# Designing a Nanobody Against Translation Initiation Factor 5A

The target is translation initiation factor 5A from *Thermofilum pendens*.

Target sequence: MSTRPEEAGNIKVGSFIVIDGEPCKVVEVEKSKTGKHGSAKARIVGIGFFDGGKRSIVVPTDARVEVPIIKKFTAQVVAFVGDNVQLMNLEDYSTFEIPMPQEEEIKSKLSEGVEVEVWEVMGRHKIMRVRA

Starting nanobody, numbered sequentially along the chain: QVQLVETGGGLVQPGGSLRLSCTASGFTFSKYFMNWVRQAPGKGLEWLSGILAKTGITYYADSVKGRFTISRDNAKNTLYLQMNSLQPDDTAVYFCAKFGGGSSFNPGSREGDIWGQGTQVTVSS

Predicted complex (target, then binder):
């Protein structure tokens, strides 16, 4: 299961939500008090976790939205293949490739054998930091 | 053109040893993480061990740690698996593999994966 349902009214800044099929980190939540009780709206603004794109939705506070399930694990850099980094998940030894990270702090520290923290979100992977 | 060929399998008694070899051709062997995987009769694929191309750091599944040793000779394009203290549960077809971008252990199922044909290891008294 890559997502779970949640009420829009429970979404907080700093958590994650799926907007237009993209997992987004919430940076703004505004609730409208117009109308009767139960007719309130939430405007939720997020930054795409993988693409950095700003997205927003406006929904009733009692509407269901999707929240991504985030899997976190340690991986090892096992190869560089073209413009990609090949990683191995140290829990199950599966391998996967991601594009070379563009963040200089991460990119400059990547070499064969280093360990990285990886988040898997909706089947996609991102290096969050280099450990060793 | 691209090929991995395993050799060294055979029949061995419990407690015995075998050394498997895997010779690569048609790709730059020395640039890739290389792996051993096995398939016991009626079972799925089990990843056993891997070895980094440059640093030579090795990894082992718990089931073989302490008994198996992976090594490589990049000058000879050859991957090795020294198997000691073999038991009947080690009976399987053993494959060497270079994995592509995915996380699957299915022989030939993904673009960029290279698998050998396998070599049979049988541990039986």
């Amino acid at each position: 299961m890559s997502t779970r349902p949640e009420e829009a009214g429970n979404i907080k800044v700093g958590s994650f939500i799926v907007i237009d099929g993209e997992p987004c980190k919430v940076v703004e939540v505004e609730k409208s008090k117009t109308g009767k009780h139960g007719s309130a709206k939430a405007r939720i603004v997020g930054i795409g976790f993988f693409d950095g794109g700003k997205r927003s939705i406006v929904v009733p506070t009692d509407a269901r939205v999707e929240v991504p399930i985030i899997k976190k694990f340690t991986a090892q850099v096992v190869a560089f293949v073209g413009d990609n980094v090949q990683l191995m998940n140290l829990e199950d030894y599966s391998t996967f490739e991601i594009p070379m990270p563009q963040e200089e702090e991460i990119k400059s520290k990547l070499s064969e054998g280093v360990e990285v923290e990886v988040w898997e979100v909706m089947g996609r992977h991102k290096i969050m930091r280099v450990r060793a | 053109q691209v090929q991995l060929v395993e050799t060294g399998g055979g029949l061995v008694q419990p407690g015995g040893s075998l050394r498997l070899s895997c010779t690569a051709s048609g790709f730059t062997f020395s640039k890739y993480f290389m792996n051993w995987v096995r398939q016991a009769p009626g079972k799925g694929l089990e990843w056993l061990s891997g070895i980094l191309a440059k640093t030579g750091i090795t990894y082992y599944a718990d089931s073989v740690k302490g008994r198996f040793t992976i090594s490589r000779d990049n000058a000879k394009n050859t991957l090795y698996l020294q198997m000691n203290s073999l038991q009947p549960d080690d009976t399987a077809v053993y494959f060497c593999a270079k994995f592509g971008g995915g996380s699957s252990f299915n022989p030939g199922s993904r673009e960029g994966d290279i698998w050998g044909q396998g070599t049979q290891v049988t541990v039986s008294s």

All structures here are computed, and every effect on binding is a prediction drawn from them rather than a measurement.

## CDR3 and the target strands

The binder bearing Phe105Tyr is predicted to outperform the starting design. In CDR3, Phe105 only grazes target Asp92, Tyr93 and Ser94, and the tyrosine makes no lasting contact at all. A hydroxyl may suit a position facing solvent, but the contacts do not explain the gain. This design becomes the running best, on which the next is built.

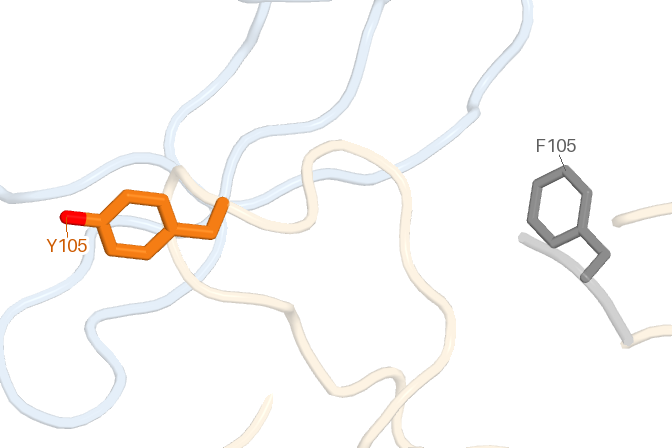
Phe105Tyr, with the old binder laid onto the new pose; old side chains are gray, new ones orange and target residues blue, though none is near enough to draw here. Each close-up shows one of several predicted models, with close polar atoms joined by dashes; the description keeps to bonds found in a majority of the models.

Once Phe99Leu/Gly100Asn/Ser104Gly is introduced into CDR3, the modeled interaction with the target weakens. Leu99 keeps the backbone hydrogen bond to target Gln86 but lacks the ring that rested on target Thr95. The backbone of Asn100 also bonds to Gln86, position 104 loses a faint contact with target Pro99, and the binder shifts. Lost packing or a more flexible loop could be responsible, and all three substitutions are dropped.

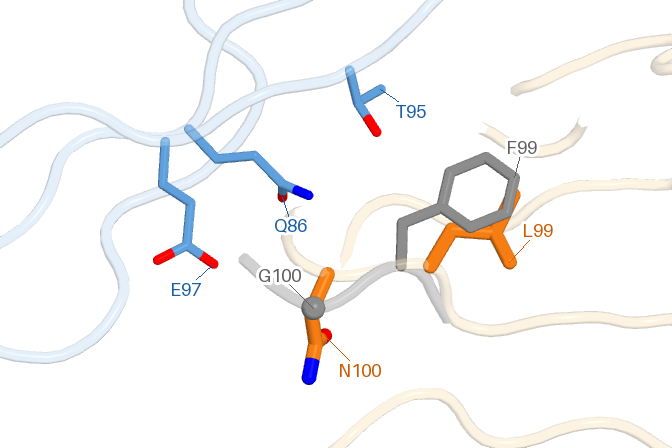
Gly100Asn and Phe99Leu, with target Gln86, Thr95 and Glu97.

## CDR2 and the patch around target Val78 and Met88

With Leu52Ile applied, binding is expected to be reduced. Either isomer at this CDR2 position lies against target Val78 and Glu112, but with isoleucine the binder's nearby Thr55 trades its hydrogen bonds to Glu112 for simple packing. Branching close to the backbone may disturb the loop enough to spoil those bonds. Leu52 stays.

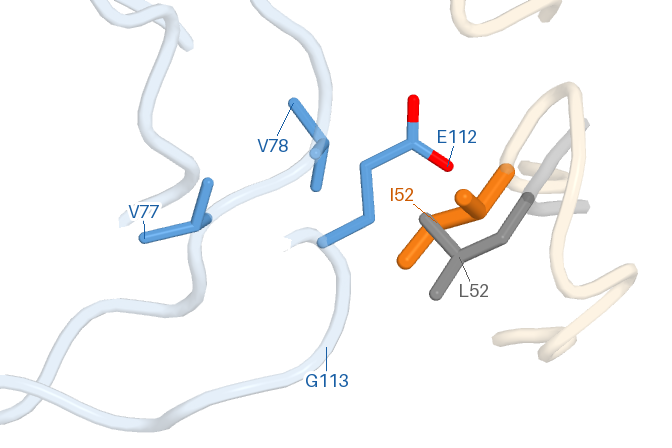
Leu52Ile, with target Val77, Val78, Glu112 and Gly113.

Modeling suggests that, upon Phe33Tyr/Tyr59Asn/Phe99His, the binder loses affinity for the target. In CDR1, Tyr33 still covers target Val78 and Met88 and also reaches Thr95. In CDR2, the shorter Asn59 keeps a hydrogen bond to target Gln76 but no longer packs against it. His99 bonds to target Gln86 through its side chain and to Thr95 through its backbone, giving up the packing there. The binder shifts, perhaps because this partly nonpolar surface suits the more polar set poorly. None of the three is kept.

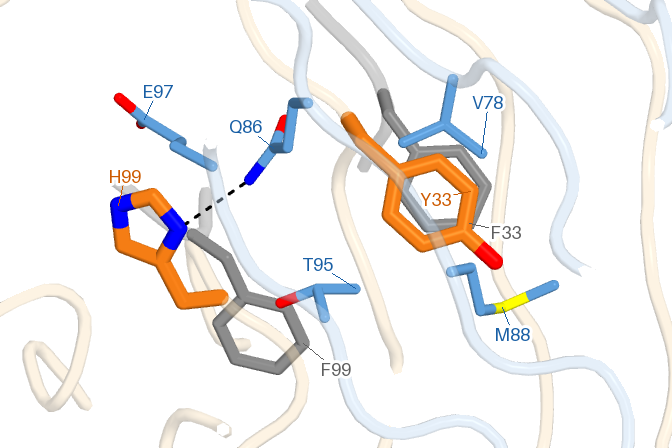
Phe33Tyr and Phe99His, with target Val78, Gln86, Met88, Thr95 and Glu97.

For Leu52Met/Gly101Arg/Gly102His, predicted affinity is sharply down. In the running best, Leu52 meets target Val78 and Glu112, the Gly101 backbone bonds to target Glu97, and Gly102 brushes the same glutamate. The new binder cannot be placed reliably, so its contacts are unknown. Replacing adjacent glycines with large residues may restrict CDR3, but the methionine could also contribute. The set is discarded.

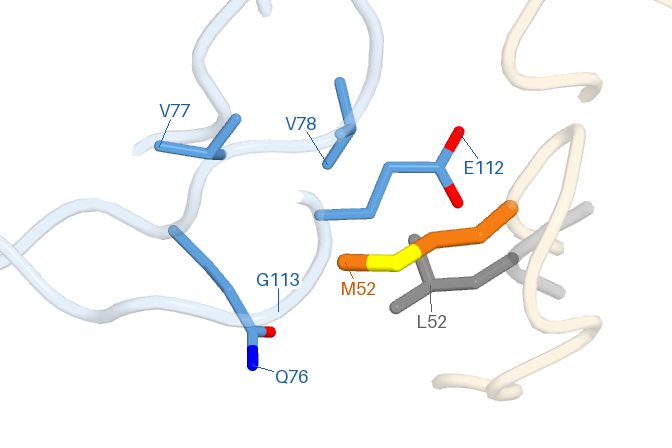
Leu52Met, with target Gln76, Val77, Val78, Glu112 and Gly113.

The binder bearing Tyr59Met is predicted to outperform the running best. Methionine gives up the tyrosine's hydrogen bond to target Gln76 while still fitting against Gln76 and Met88. The binder's framework Trp47 now reaches Met88 too, and its Thr55 settles against target Glu112. The tyrosine's bond thus appears dispensable, and a slimmer, flexible side chain may let the surrounding surfaces close together. Met59 is carried forward with Tyr105.

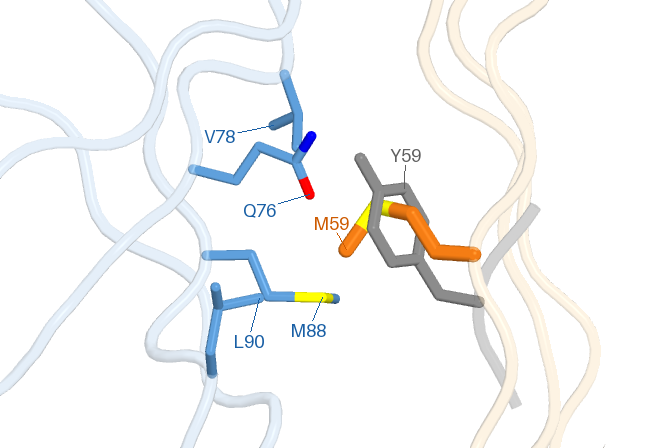
Tyr59Met, with target Gln76, Val78, Met88 and Leu90.

## CDR3 beside target Ser94 and Thr95

Once Pro107Thr is introduced, the computed interaction persists essentially unaltered. Pro107 has no stable partner on the target, and threonine only skims target Ser94. The binder's Ser103 and Asn106 gain hydrogen bonds to the target, while its Met59 loses packing against target Gln76. The proline's rigidity seems unnecessary, but with no net benefit the substitution is not adopted.

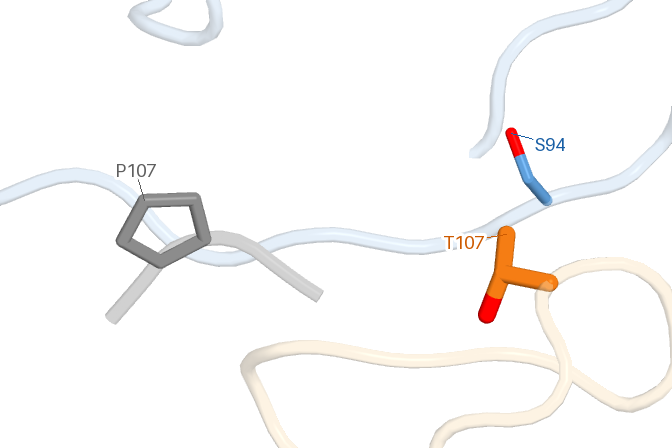
Pro107Thr, with the old binder laid onto the new pose and target Ser94 drawn.

With Phe99Gln applied, predicted binding is reduced. Glutamine still lies against target Thr95 and adds a hydrogen bond to it, but the backbone bond to target Gln86 disappears. As a lone substitution, this shows that position 99 matters in its own right. The aromatic ring may help hold the base of CDR3 where its backbone can reach Gln86. Phe99 stays.

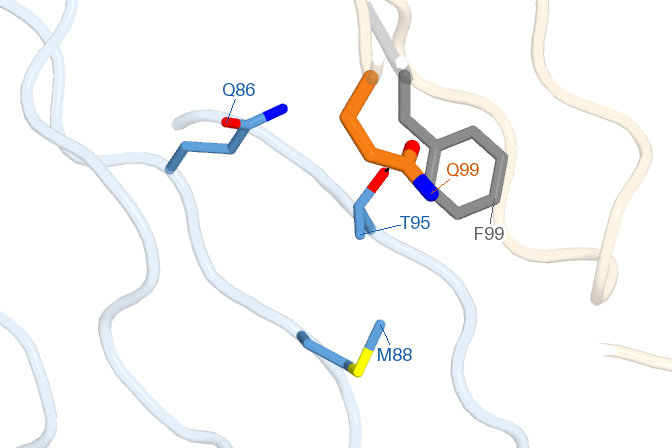
Phe99Gln, with target Gln86, Met88 and Thr95.

## The tip of CDR2 and target Glu112

Modeling suggests that, upon Thr55Ser, the binder retains about the same affinity. Serine preserves the backbone and side-chain hydrogen bonds to Glu112, which sits in a target loop, but without the methyl group it no longer packs there. The hydroxyl, a good donor for a carboxylate, appears to be the more important feature. The running best keeps Thr55.

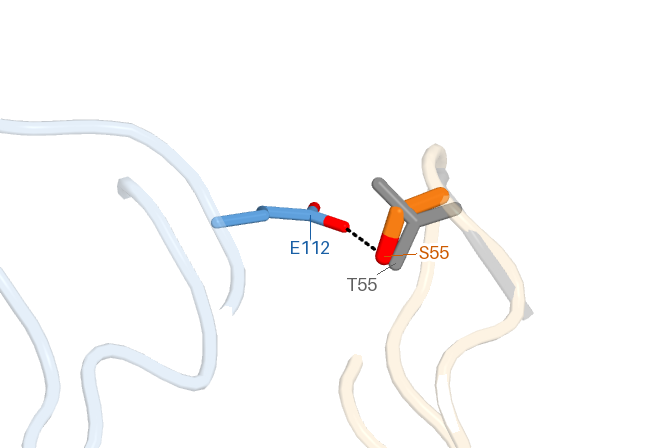
Thr55Ser, with target Glu112.

For Thr55His, computed affinity is far lower. Histidine makes only glancing contact with target Glu112, losing the threonine's hydrogen bonds and packing. The backbone bonds from binder Lys54 to Glu112 and from binder Phe99 to target Gln86 also vanish. The ring is probably too bulky for a turn that must approach the glutamate closely, and it is not kept.

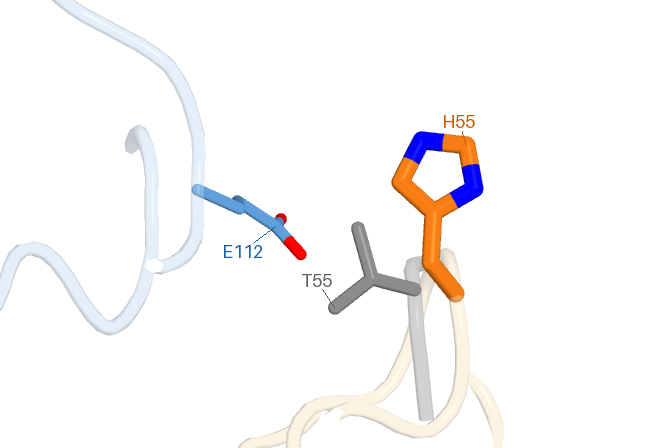
Thr55His, with target Glu112.

## CDR3 and the CDR2 flank near target Gln76

The binder bearing Ser103Tyr is predicted to underperform the running best slightly. Neither residue at this CDR3 position holds a steady contact with the target. Binder Ser104 gains contacts with target Phe96 and Glu97, but binder Phe99 loses its backbone bond to target Gln86. The small cost may therefore arise indirectly through the shape of the loop. The tyrosine is dropped.

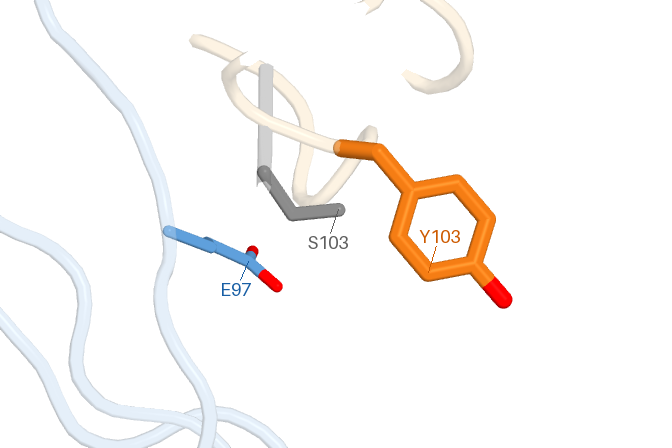
Ser103Tyr, with target Glu97.

Once Met59His/Gly102Met/Ser103Lys is introduced, the modeled interaction strengthens. His59 restores a hydrogen bond to target Gln76 in place of packing there, stays against Met88 and reaches target Tyr93. Met102 and Lys103 find no lasting partners. Elsewhere, binder Phe33 takes over from Phe99 against target Thr95, and binder Trp47 leaves Met88. A compact polar ring plausibly suits a site with both an amide and nonpolar surfaces, although histidine's share of the gain is not isolated. All three substitutions enter the running best.

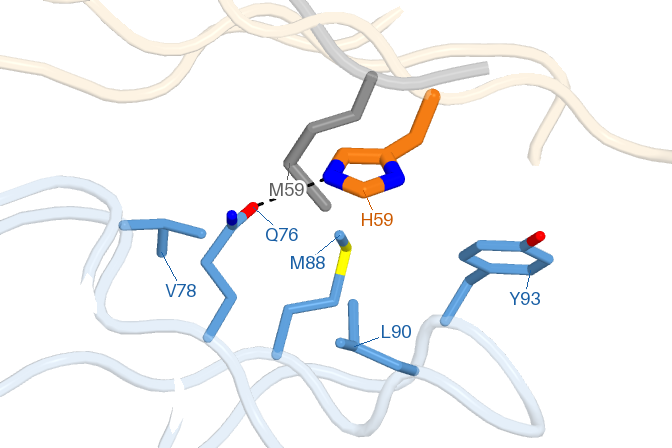
Met59His, with target Gln76, Val78, Met88, Leu90 and Tyr93.

With His59Tyr/Phe99Leu/Gly100Asn applied, binding is expected to be greatly reduced. Tyr59 bonds to target Gln76 and meets Met88 but misses Tyr93. The Leu99 backbone bonds to target Gln86 and Thr95, while Asn100 makes only light contacts nearby. The binder shifts, and its Thr55 stops packing against target Glu112. New CDR3 backbone bonds evidently do not compensate. The Leu99/Asn100 pair again accompanies a shift and a loss, though the cause is not isolated. The set is rejected.

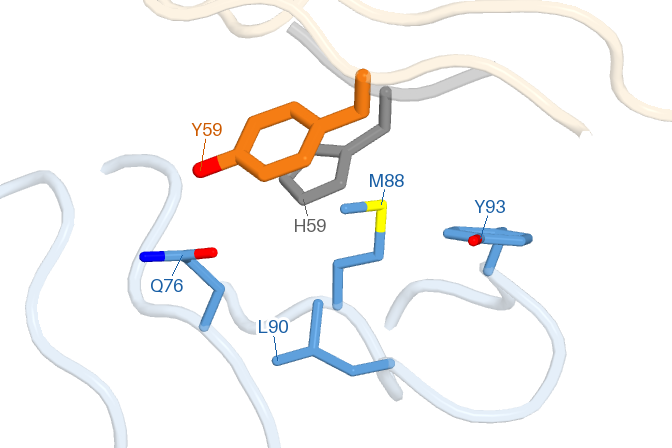
His59Tyr, with target Gln76, Met88, Leu90 and Tyr93.

Modeling suggests that, upon Ile57Tyr, the binder loses affinity. In CDR2, Ile57 lightly touches target Gln76 and Gly113, and the larger tyrosine merely grazes Gln76. Binder His59 loses its packing against target Tyr93, despite added contacts in CDR3. The ring may unsettle its neighbor while offering little itself, so Ile57 remains.

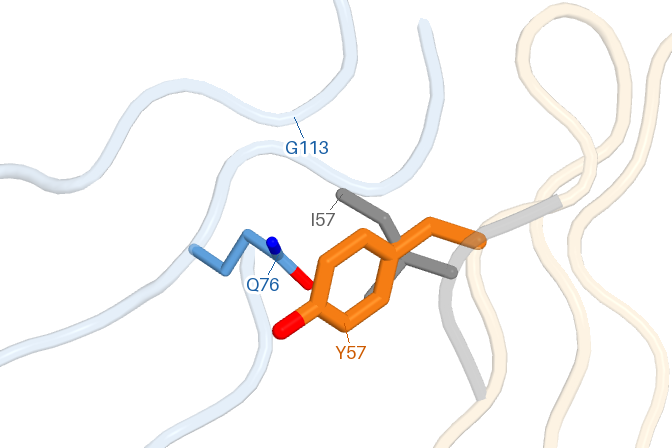
Ile57Tyr, with target Gln76 and Gly113.

For Ile57Leu/His59Tyr/Gly100Tyr, predicted affinity falls steeply. Leu57 scarcely reaches target Gln76, and Tyr59 again keeps the Gln76 bond while losing target Tyr93. Unlike the lightly engaged glycine, Tyr100 packs against Tyr93 and bonds through its backbone to target Thr95. However, the binder shifts, losing the Phe99 backbone bond to target Gln86, Phe33 packing on Thr95 and Thr55 packing on target Glu112. Making room at position 100 may displace established contacts, though the other substitutions could share the blame. None is retained.

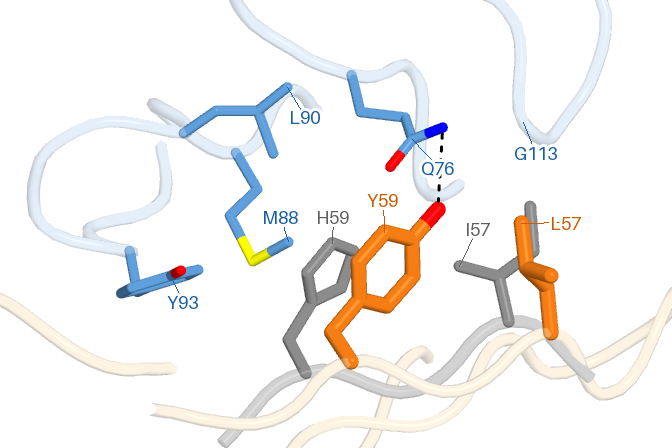
His59Tyr and Ile57Leu, with target Gln76, Met88, Leu90, Tyr93 and Gly113.

## Binder position 55 at the target loop

The binder bearing Thr55Ser, now alongside His59, Met102 and Lys103, probably underperforms the running best in the predictions. As before, serine keeps the hydrogen bonds to target Glu112 and loses the packing. Threonine's methyl group may matter more in this background, but the local contacts do not explain the difference from the earlier result. Thr55 stays.

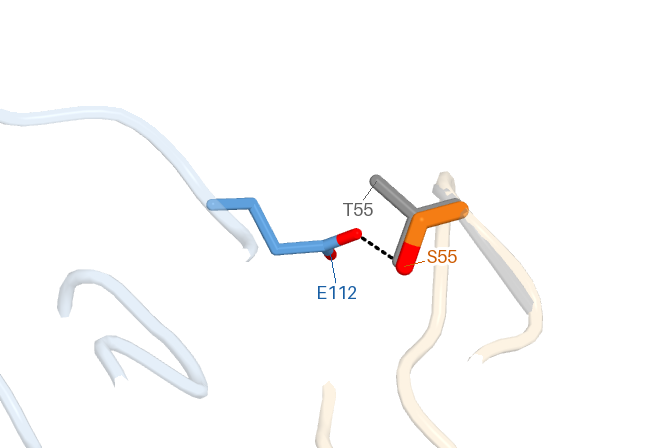
Thr55Ser, with target Glu112.

Once Thr55Lys is introduced, the computed interaction weakens. A lysine might pair with a glutamate, yet only its backbone bonds to target Glu112, and the threonine's side-chain bond and packing are lost. The long chain probably carries its charge past the spot that a short hydroxyl reaches. The substitution is not kept.

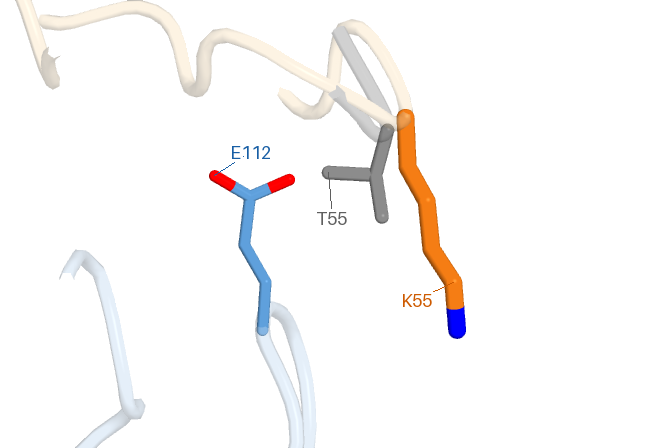
Thr55Lys, with target Glu112.

## The whole interface

The best design overall carries Tyr59His/Gly102Met/Ser103Lys/Phe105Tyr. It is predicted to bind far better than the starting nanobody, and its interface is modeled with confidence.

Final sequence: QVQLVETGGGLVQPGGSLRLSCTASGFTFSKYFMNWVRQAPGKGLEWLSGILAKTGITHYADSVKGRFTISRDNAKNTLYLQMNSLQPDDTAVYFCAKFGGMKSYNPGSREGDIWGQGTQVTVSS

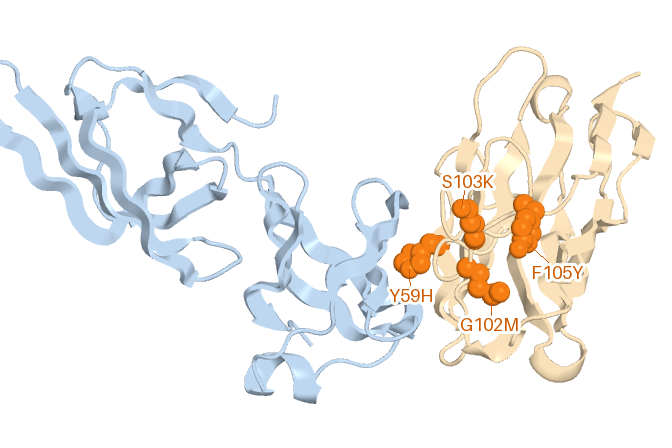
The final complex, with the target pale blue, the binder pale orange and side chains that differ from the start as orange spheres.

The predictions favor a binder that covers the target's strands with aromatic and aliphatic side chains. Binder Tyr32 rests on target Val81, Phe33 on Val78, Met88 and Thr95, Trp47 on Tyr93, and Leu52 on Val78. At binder position 59, methionine is preferred to tyrosine, and the best combination has histidine, bonding to target Gln76 while meeting Met88 and Tyr93.

Around this patch, the models favor close polar contacts. Target Glu112 takes hydrogen bonds from the binder backbone at 54 and 55 and from a small hydroxyl side chain at 55, with threonine the safer choice. In CDR3, the backbones of Phe99 and Gly101 engage target Gln86 and Glu97, respectively, while positions 102, 103, 105 and 107 allow some variation.

The predictions disfavor isoleucine at binder position 52, histidine or lysine at 55, tyrosine at 57 and glutamine at 99. Other replacements of Phe99, Gly100 or Gly101 also fare poorly, although they appear only in combinations. Added CDR3 contacts are not favored when they come at the cost of the hydrogen bonds to target Gln86 or Glu112.